Designing a minibinder against a PadR family regulator

The target is a PadR family transcriptional regulator from the Terrabacteria group, possibly just one domain of it, and the binder is a 66-residue helical protein. All structures and binding changes here are computed, and none is confirmed by measurement.

Target sequence: MAKLSPYETGELTDSIFFTLLVLIEPIHGYMIMQKVAEITNNSVIIGPATMYTTLGKMVGAGWIEEKEVDNSKKEYHITPKGEEILNRNLQQRQFLVDVAKRFLGGDLNG

Starting binder: MTREEEFREMLREVLELRKESPELFSKDFEGLVEDAYNYQQFRNPGEPLSDEEKELIKEILKEMLQ

Co-folded model of the target and the binder:
């Protein structure tokens, strides 16, 4: 049985999740790498080659849109479909946190 | 590293990415040349390619595909 990709299931990897998250605001592709590293305190680092193919796949899935801004620059921005996917994955991750708190006997938020 | 060597390295990456994710790349030569320009610009934002640089990239790619 072939393994389904995140673009088929809508179950996001961390890299895709944070990429989609930073694209709530329109930004160009190079800045995406910097913003993801920044907001994750360097726990998620995406190289240029991986970012290029990830963006292409996300455009193909309809999760983000691509717009040429200046000569040699493209901007990306989340679509309503992408927002739906992002919110669904956020809820799934919150559920994991809620369950883990019950087993670990405490308040993991602090 | 010379400009030609830099473009060869970039084009190797393009061809590797094409093998990995062929649906993202054009099937004909002229389209693949445009994909290479796009990848170069992605890696070097705000650095537009001159006509001479575009011709050099195209020639190297043609050579690599033979």
């Amino acid at each position: 049985m072939a393994k389904l990709s995140p673009y088929e299931t809508g179950e996001l990897t961390d890299s895709i999740f944070f990429t989609l998250l930073v694209l709530i605001e329109p930004i160009h592709g190079y800045m995406i790498m910097q913003k993801v590293a920044e907001i994750t305190n360097n726990s998620v680092i995406i190289g240029p080659a991986t970012m290029y193919t990830t963006l292409g796949k996300m455009v193909g899935a309809g999760w983000i849109e691509e717009k040429e801004v200046d000569n040699s620059k493209k901007e990306y921005h989340i679509t309503p479909k992408g927002e739906e996917i992002l919110n669904r994955n956020l809820q799934q991750r919150q559920f994991l946190v809620d369950v883990a708190k019950r087993f670990l006997g405490g308040d993991l938020n602090g | 590293m010379t400009r030609e060597e830099e473009f060869r390295e970039m084009l190797r990456e393009v061809l590797e990415l094409r093998k990995e994710s062929p649906e993202l790349f054009s099937k004909d030569f002229e389209g693949l040349v445009e994909d290479a320009y796009n990848y170069q610009q992605f890696r070097n934002p705000g650095e537009p390619l001159s006509d001479e640089e575009k011709e050099l990239i195209k020639e190297i790619l043609k050579e690599m595909l033979q």

The site spans a helical target surface, including G29, Y30, M33 and much of P48 to K57, and neighbouring loop and strand residues from S72 to Y76. The starting binder meets it with L17 in helix 1, the following loop, and the end of helix 2. Each mutant is made from and compared with the reference, the best design so far.

Which better describes the R43P+P45Y mutant: a stronger predicted binder than the reference, or a weaker one? A weaker one. Binder position 43, in helix 2, still rests on target P48, and loop position 45 on target Y30, while binder F42 adds target M33. These contacts do not explain the decline. Proline may strain the helix, but the two substitutions cannot be judged separately.

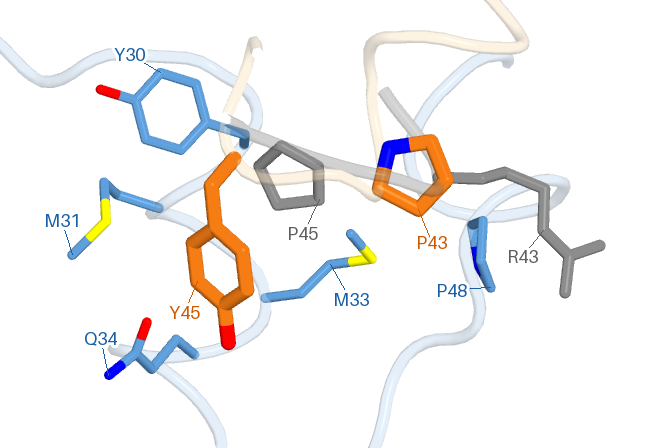
R43P+P45Y near target Y30, M33 and P48, with the old binder laid onto the new pose, old side chains gray, new ones orange and target residues blue. The close-ups each come from a single predicted structure, whose polar contacts are dashed; the discussion ignores those that don't recur across predictions.

Could D35Q give the binder a tighter hold on the target? No, the predicted hold is looser. Binder D35, in helix 2, only grazes target Y52. Glutamine hydrogen-bonds to target Q34 and, through a backbone interaction, to target Y30, but the binder now sits differently. The new bonds apparently fail to make up for the original fit.

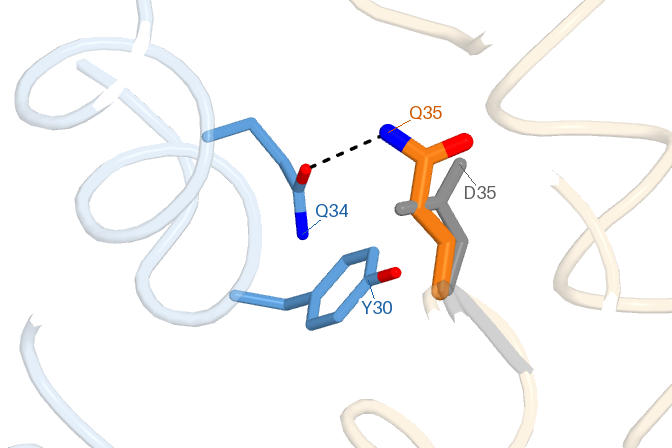
D35Q beside target Y30 and Q34, with the old binder laid onto the new pose.

Does the Y39L mutant bind less or more avidly than the reference? Far less avidly, the prediction says. Binder Y39, in helix 2, lies against target A49 and Y52, whereas with leucine the binder cannot be placed reliably. Both residues offer a hydrophobic surface, so this spot probably needs the breadth and flatness of a ring.

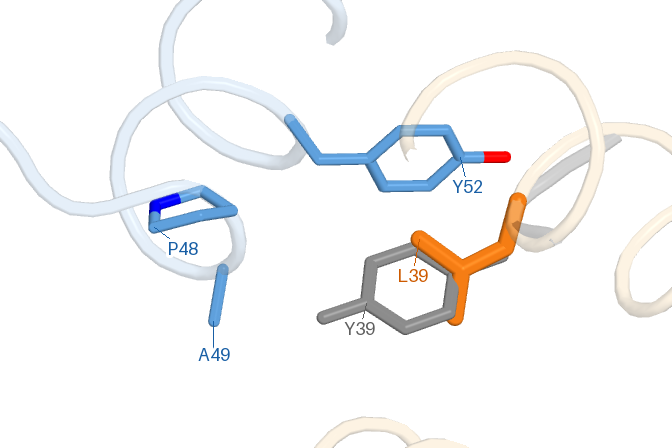
Y39L laid onto the earlier pose, near target P48, A49 and Y52.

How does P45V+G46T affect recognition of the target? Predicted recognition suffers. In the binder loop after helix 2, valine keeps proline's contact with target Y30, but threonine loses glycine's faint touch on target K73. Binder R43 also leaves target P48. Two branched side chains may restrict the turn, though neither is tested alone.

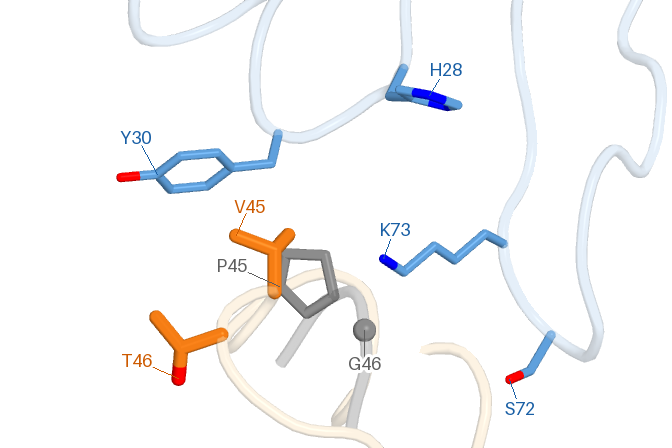
P45V+G46T near target Y30, S72 and K73.

Is the S21L+Q41H mutant a stronger or a weaker binder than the reference? It is predicted to be far weaker. Binder S21, in the loop after helix 1, hydrogen-bonds to target K57, and binder Q41, in helix 2, to target S72. The mutant has no trustworthy pose. Leucine's side chain cannot hydrogen-bond and histidine changes the geometry, so either could be responsible.

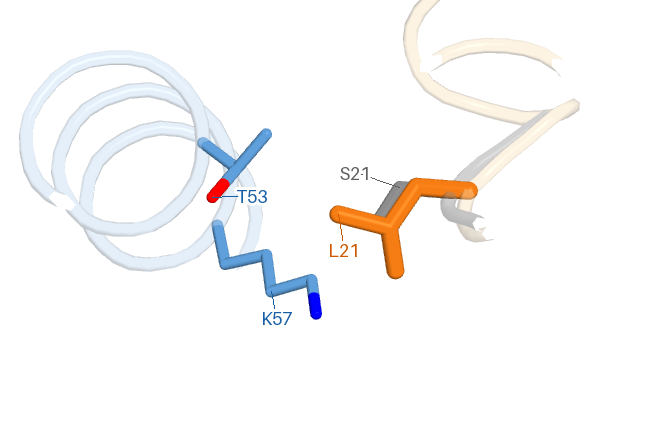
S21L laid onto the earlier pose, near target T53 and K57.

Could P45Q+K62E tighten the binder's hold? Yes, a tighter hold is predicted. Binder Q45 only brushes target Y30, where proline packed against it, and position 62, in helix 3, has no lasting target contact before or after. Binder F42 gains target M33 while binder R43 loses target P48. The contacts give no clear explanation, and neither substitution can claim the credit alone. Both enter the reference.

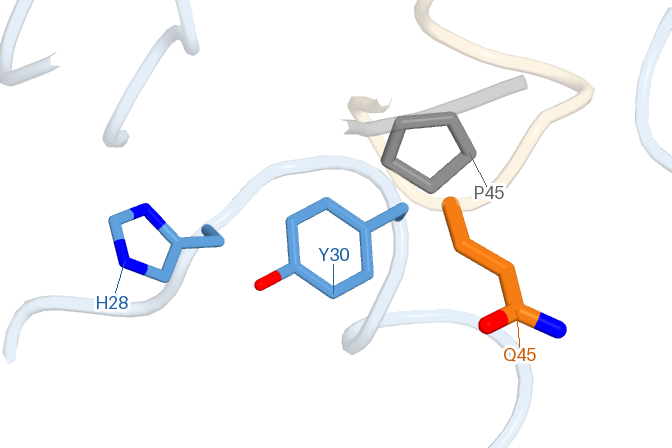
P45Q near target H28 and Y30.

Does the S21G+Q45E mutant bind less or more avidly than this reference? Far less avidly, by prediction. Binder S21 lightly touches target T53 and K57, and binder Q45 target Y30, but the mutant has no dependable placement. Glycine may loosen its loop, or the added charge may be unwelcome. Such light contacts do not account for so large a drop.

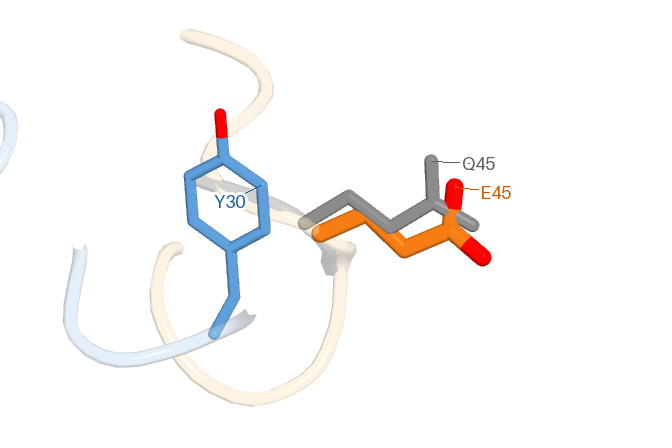
Q45E beside target Y30.

What does L17Y+L24G do to recognition? Predicted recognition suffers badly. Binder L17 lies on target A49 and T53, while tyrosine meets target Y52 and T53. Glycine gives up all of binder L24's packing on target T53, G56 and K57, and binder F25 comes off target Y52. A new salt bridge from binder E47 to target K73 does not rescue the design. The pair likely disrupts a cluster of hydrophobic side chains.

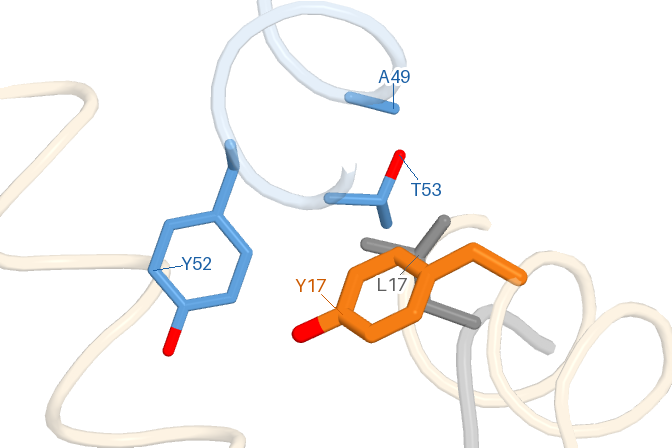
L17Y near target A49, Y52 and T53.

Is the N38Y mutant a stronger or a weaker binder than the reference? A stronger one, as modelled. Binder N38, in helix 2, hardly reaches target Y52 and K74. Tyrosine packs against both and hydrogen-bonds to target Y76, while binder Y39 and R43 pick up target P48. The ring seems to fill unused space and bring its hydroxyl within reach of a partner. N38Y joins the reference.

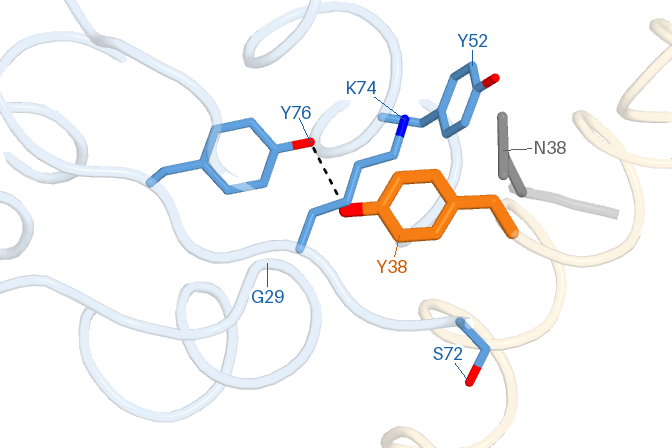
N38Y among target Y52, K74 and Y76.

Could D35W give the binder a tighter hold? No, the predicted hold is much looser. Binder D35 just grazes target Y52, yet tryptophan leaves the binder without a credible pose. Like glutamine, it is larger and uncharged, so aspartate's small size or its charge may matter here.

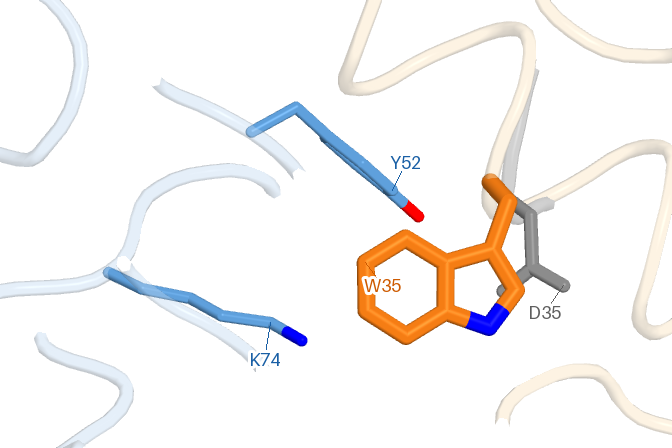
D35W laid onto the earlier pose, near target Y52 and K74.

Does the D35M+F42V mutant bind less or more avidly than the reference? The prediction is far less avidly. Binder F42, in helix 2, nestles among target G29, M33, P48, M51, Y52 and L55, while binder D35 is marginal to the interface. No reliable pose emerges for the mutant. Valine is probably too short for this pocket, but the other replacements of D35 also do harm, so methionine may share the blame.

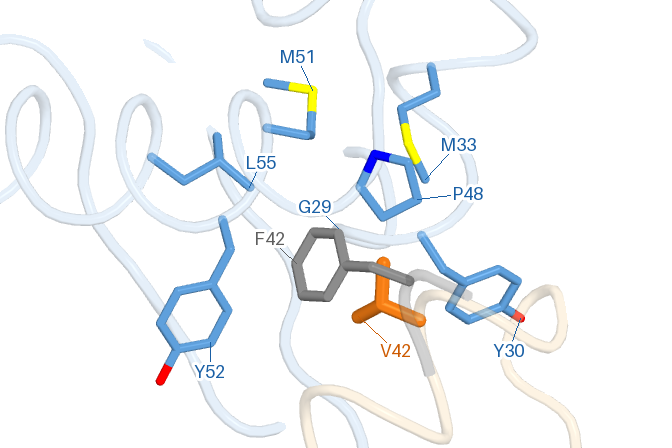
F42V laid onto the earlier pose, among target G29, M33, P48, M51, Y52 and L55.

How does L24D affect recognition? Predicted recognition falls sharply. Aspartate forms a salt bridge with target K57 but gives up leucine's packing across target T53, G56 and K57, and binder L17 loses target T53. Because glycine has no side chain, target G56 leaves a flat patch of helix that leucine can cover. A charge pair seems a poor exchange for that cover.

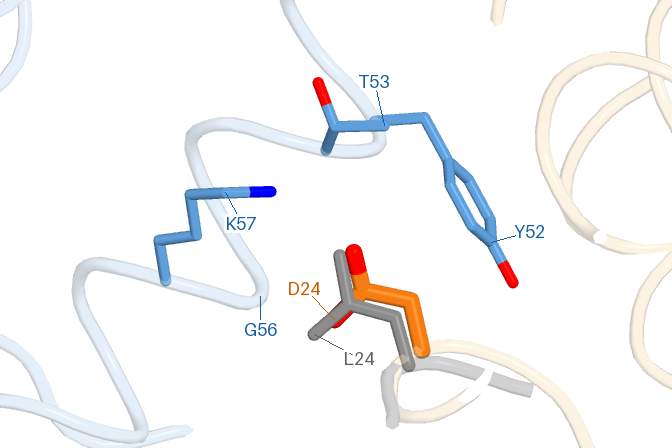
L24D near target T53, G56 and K57.

Is the S21D+Y37M mutant a stronger or a weaker binder than the reference? It is predicted to be stronger. Binder S21 makes only slight contact with target K57, whereas aspartate forms a salt bridge to it, with binder L24 still in place. Binder position 37, in helix 2, has no stable target contact as either residue. The bridge is the likelier cause, though it is not isolated. Both substitutions are carried forward.

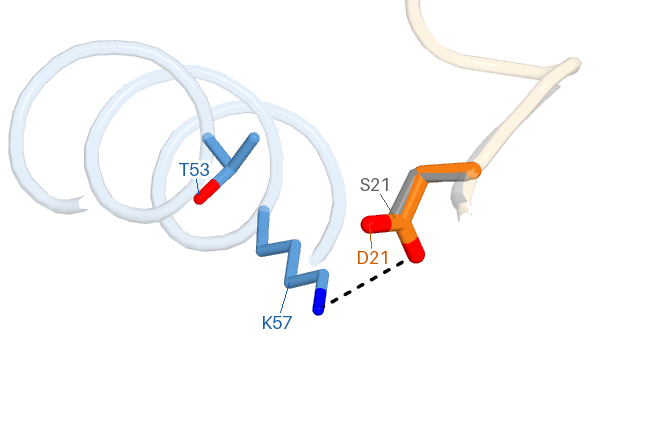
S21D near target T53 and K57.

Could Y39F tighten the hold? No, the predicted hold stays similar, and the reference keeps tyrosine. Phenylalanine covers the same target residues, P48, A49 and Y52. Set beside Y39L, this suggests that the aromatic ring does the work and the hydroxyl is dispensable.

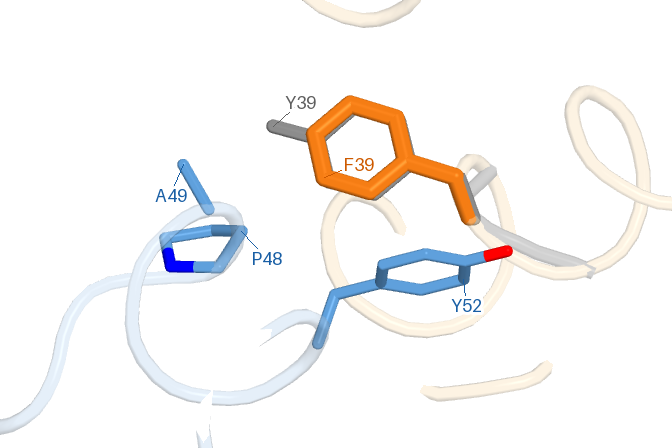
Y39F beside target P48, A49 and Y52.

Does the Q41K+F42M mutant bind less or more avidly than the reference? Far less avidly, as computed. Binder Q41 hydrogen-bonds to the backbone of target S72, while lysine merely leans on that residue. Methionine keeps target G29, M51 and Y52 but loses the contacts of binder F42 with target Y30, M33, P48 and L55. The flexible chain appears to underfill the pocket, although the lost hydrogen bond may also count.

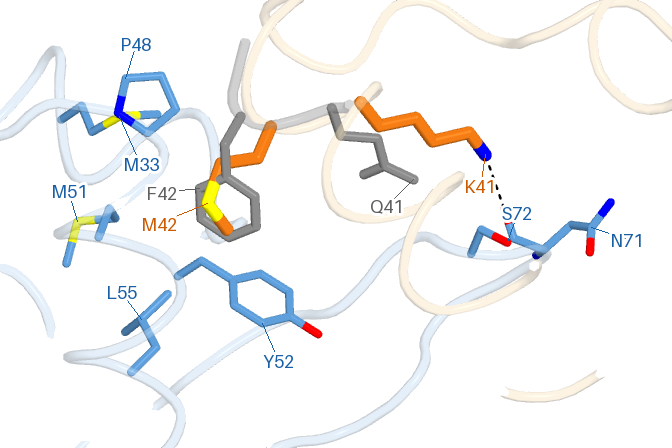
Q41K+F42M near target M33, P48, M51, Y52, L55 and S72.

What does E30A do to recognition? Predicted recognition looks essentially the same, and the substitution is not kept. Binder position 30, in helix 2, makes no persistent target contact as glutamate or alanine, which fits the indifference.

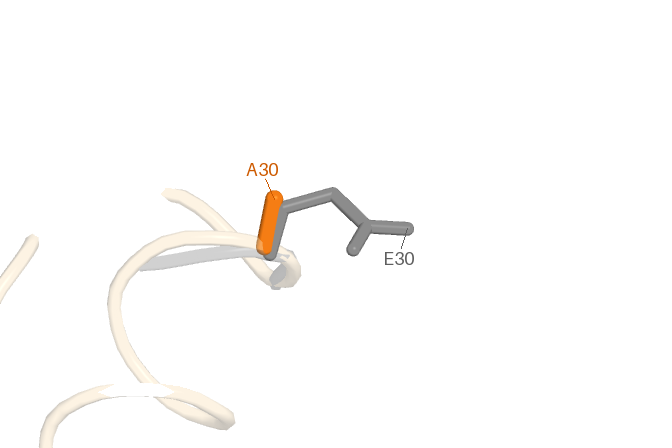
E30A, with no target residue close enough to be drawn.

The best design carries S21D+Y37M+N38Y+P45Q+K62E. It is predicted to bind far better than the starting binder, and its interface is modelled with confidence.

Final binder: MTREEEFREMLREVLELRKEDPELFSKDFEGLVEDAMYYQQFRNQGEPLSDEEKELIKEILEEMLQ

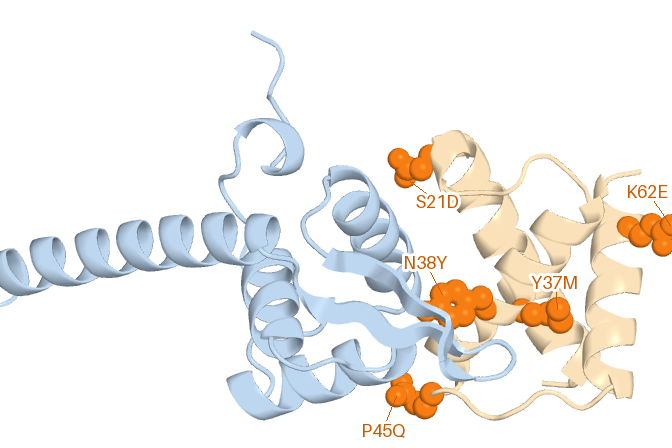
The final complex, with the target pale blue, the binder pale orange and side chains that differ from the start as orange spheres.

The predictions favor three aromatic side chains on binder helix 2: phenylalanine at 42 in the pocket around target M33, M51 and L55, tyrosine or phenylalanine at 39 over target P48, A49 and Y52, and tyrosine at 38 reaching target K74 and Y76. Beside them, binder L17, L24 and F25 supply hydrophobic cover from target A49 to K57. At the edges, the favored design has aspartate at 21 for target K57 and glutamine at 41 for the backbone of target S72. The evidence at 17, 21, 41 and 42 comes from paired substitutions, and F25 is never varied.

The predictions argue against trading the rings at 39 and 42 for aliphatic side chains, replacing L24 with glycine or aspartate, or putting larger neutral residues at 35. They favor a new hydrogen bond or salt bridge when it adds to the existing packing, and disfavor one that costs that packing or shifts the pose.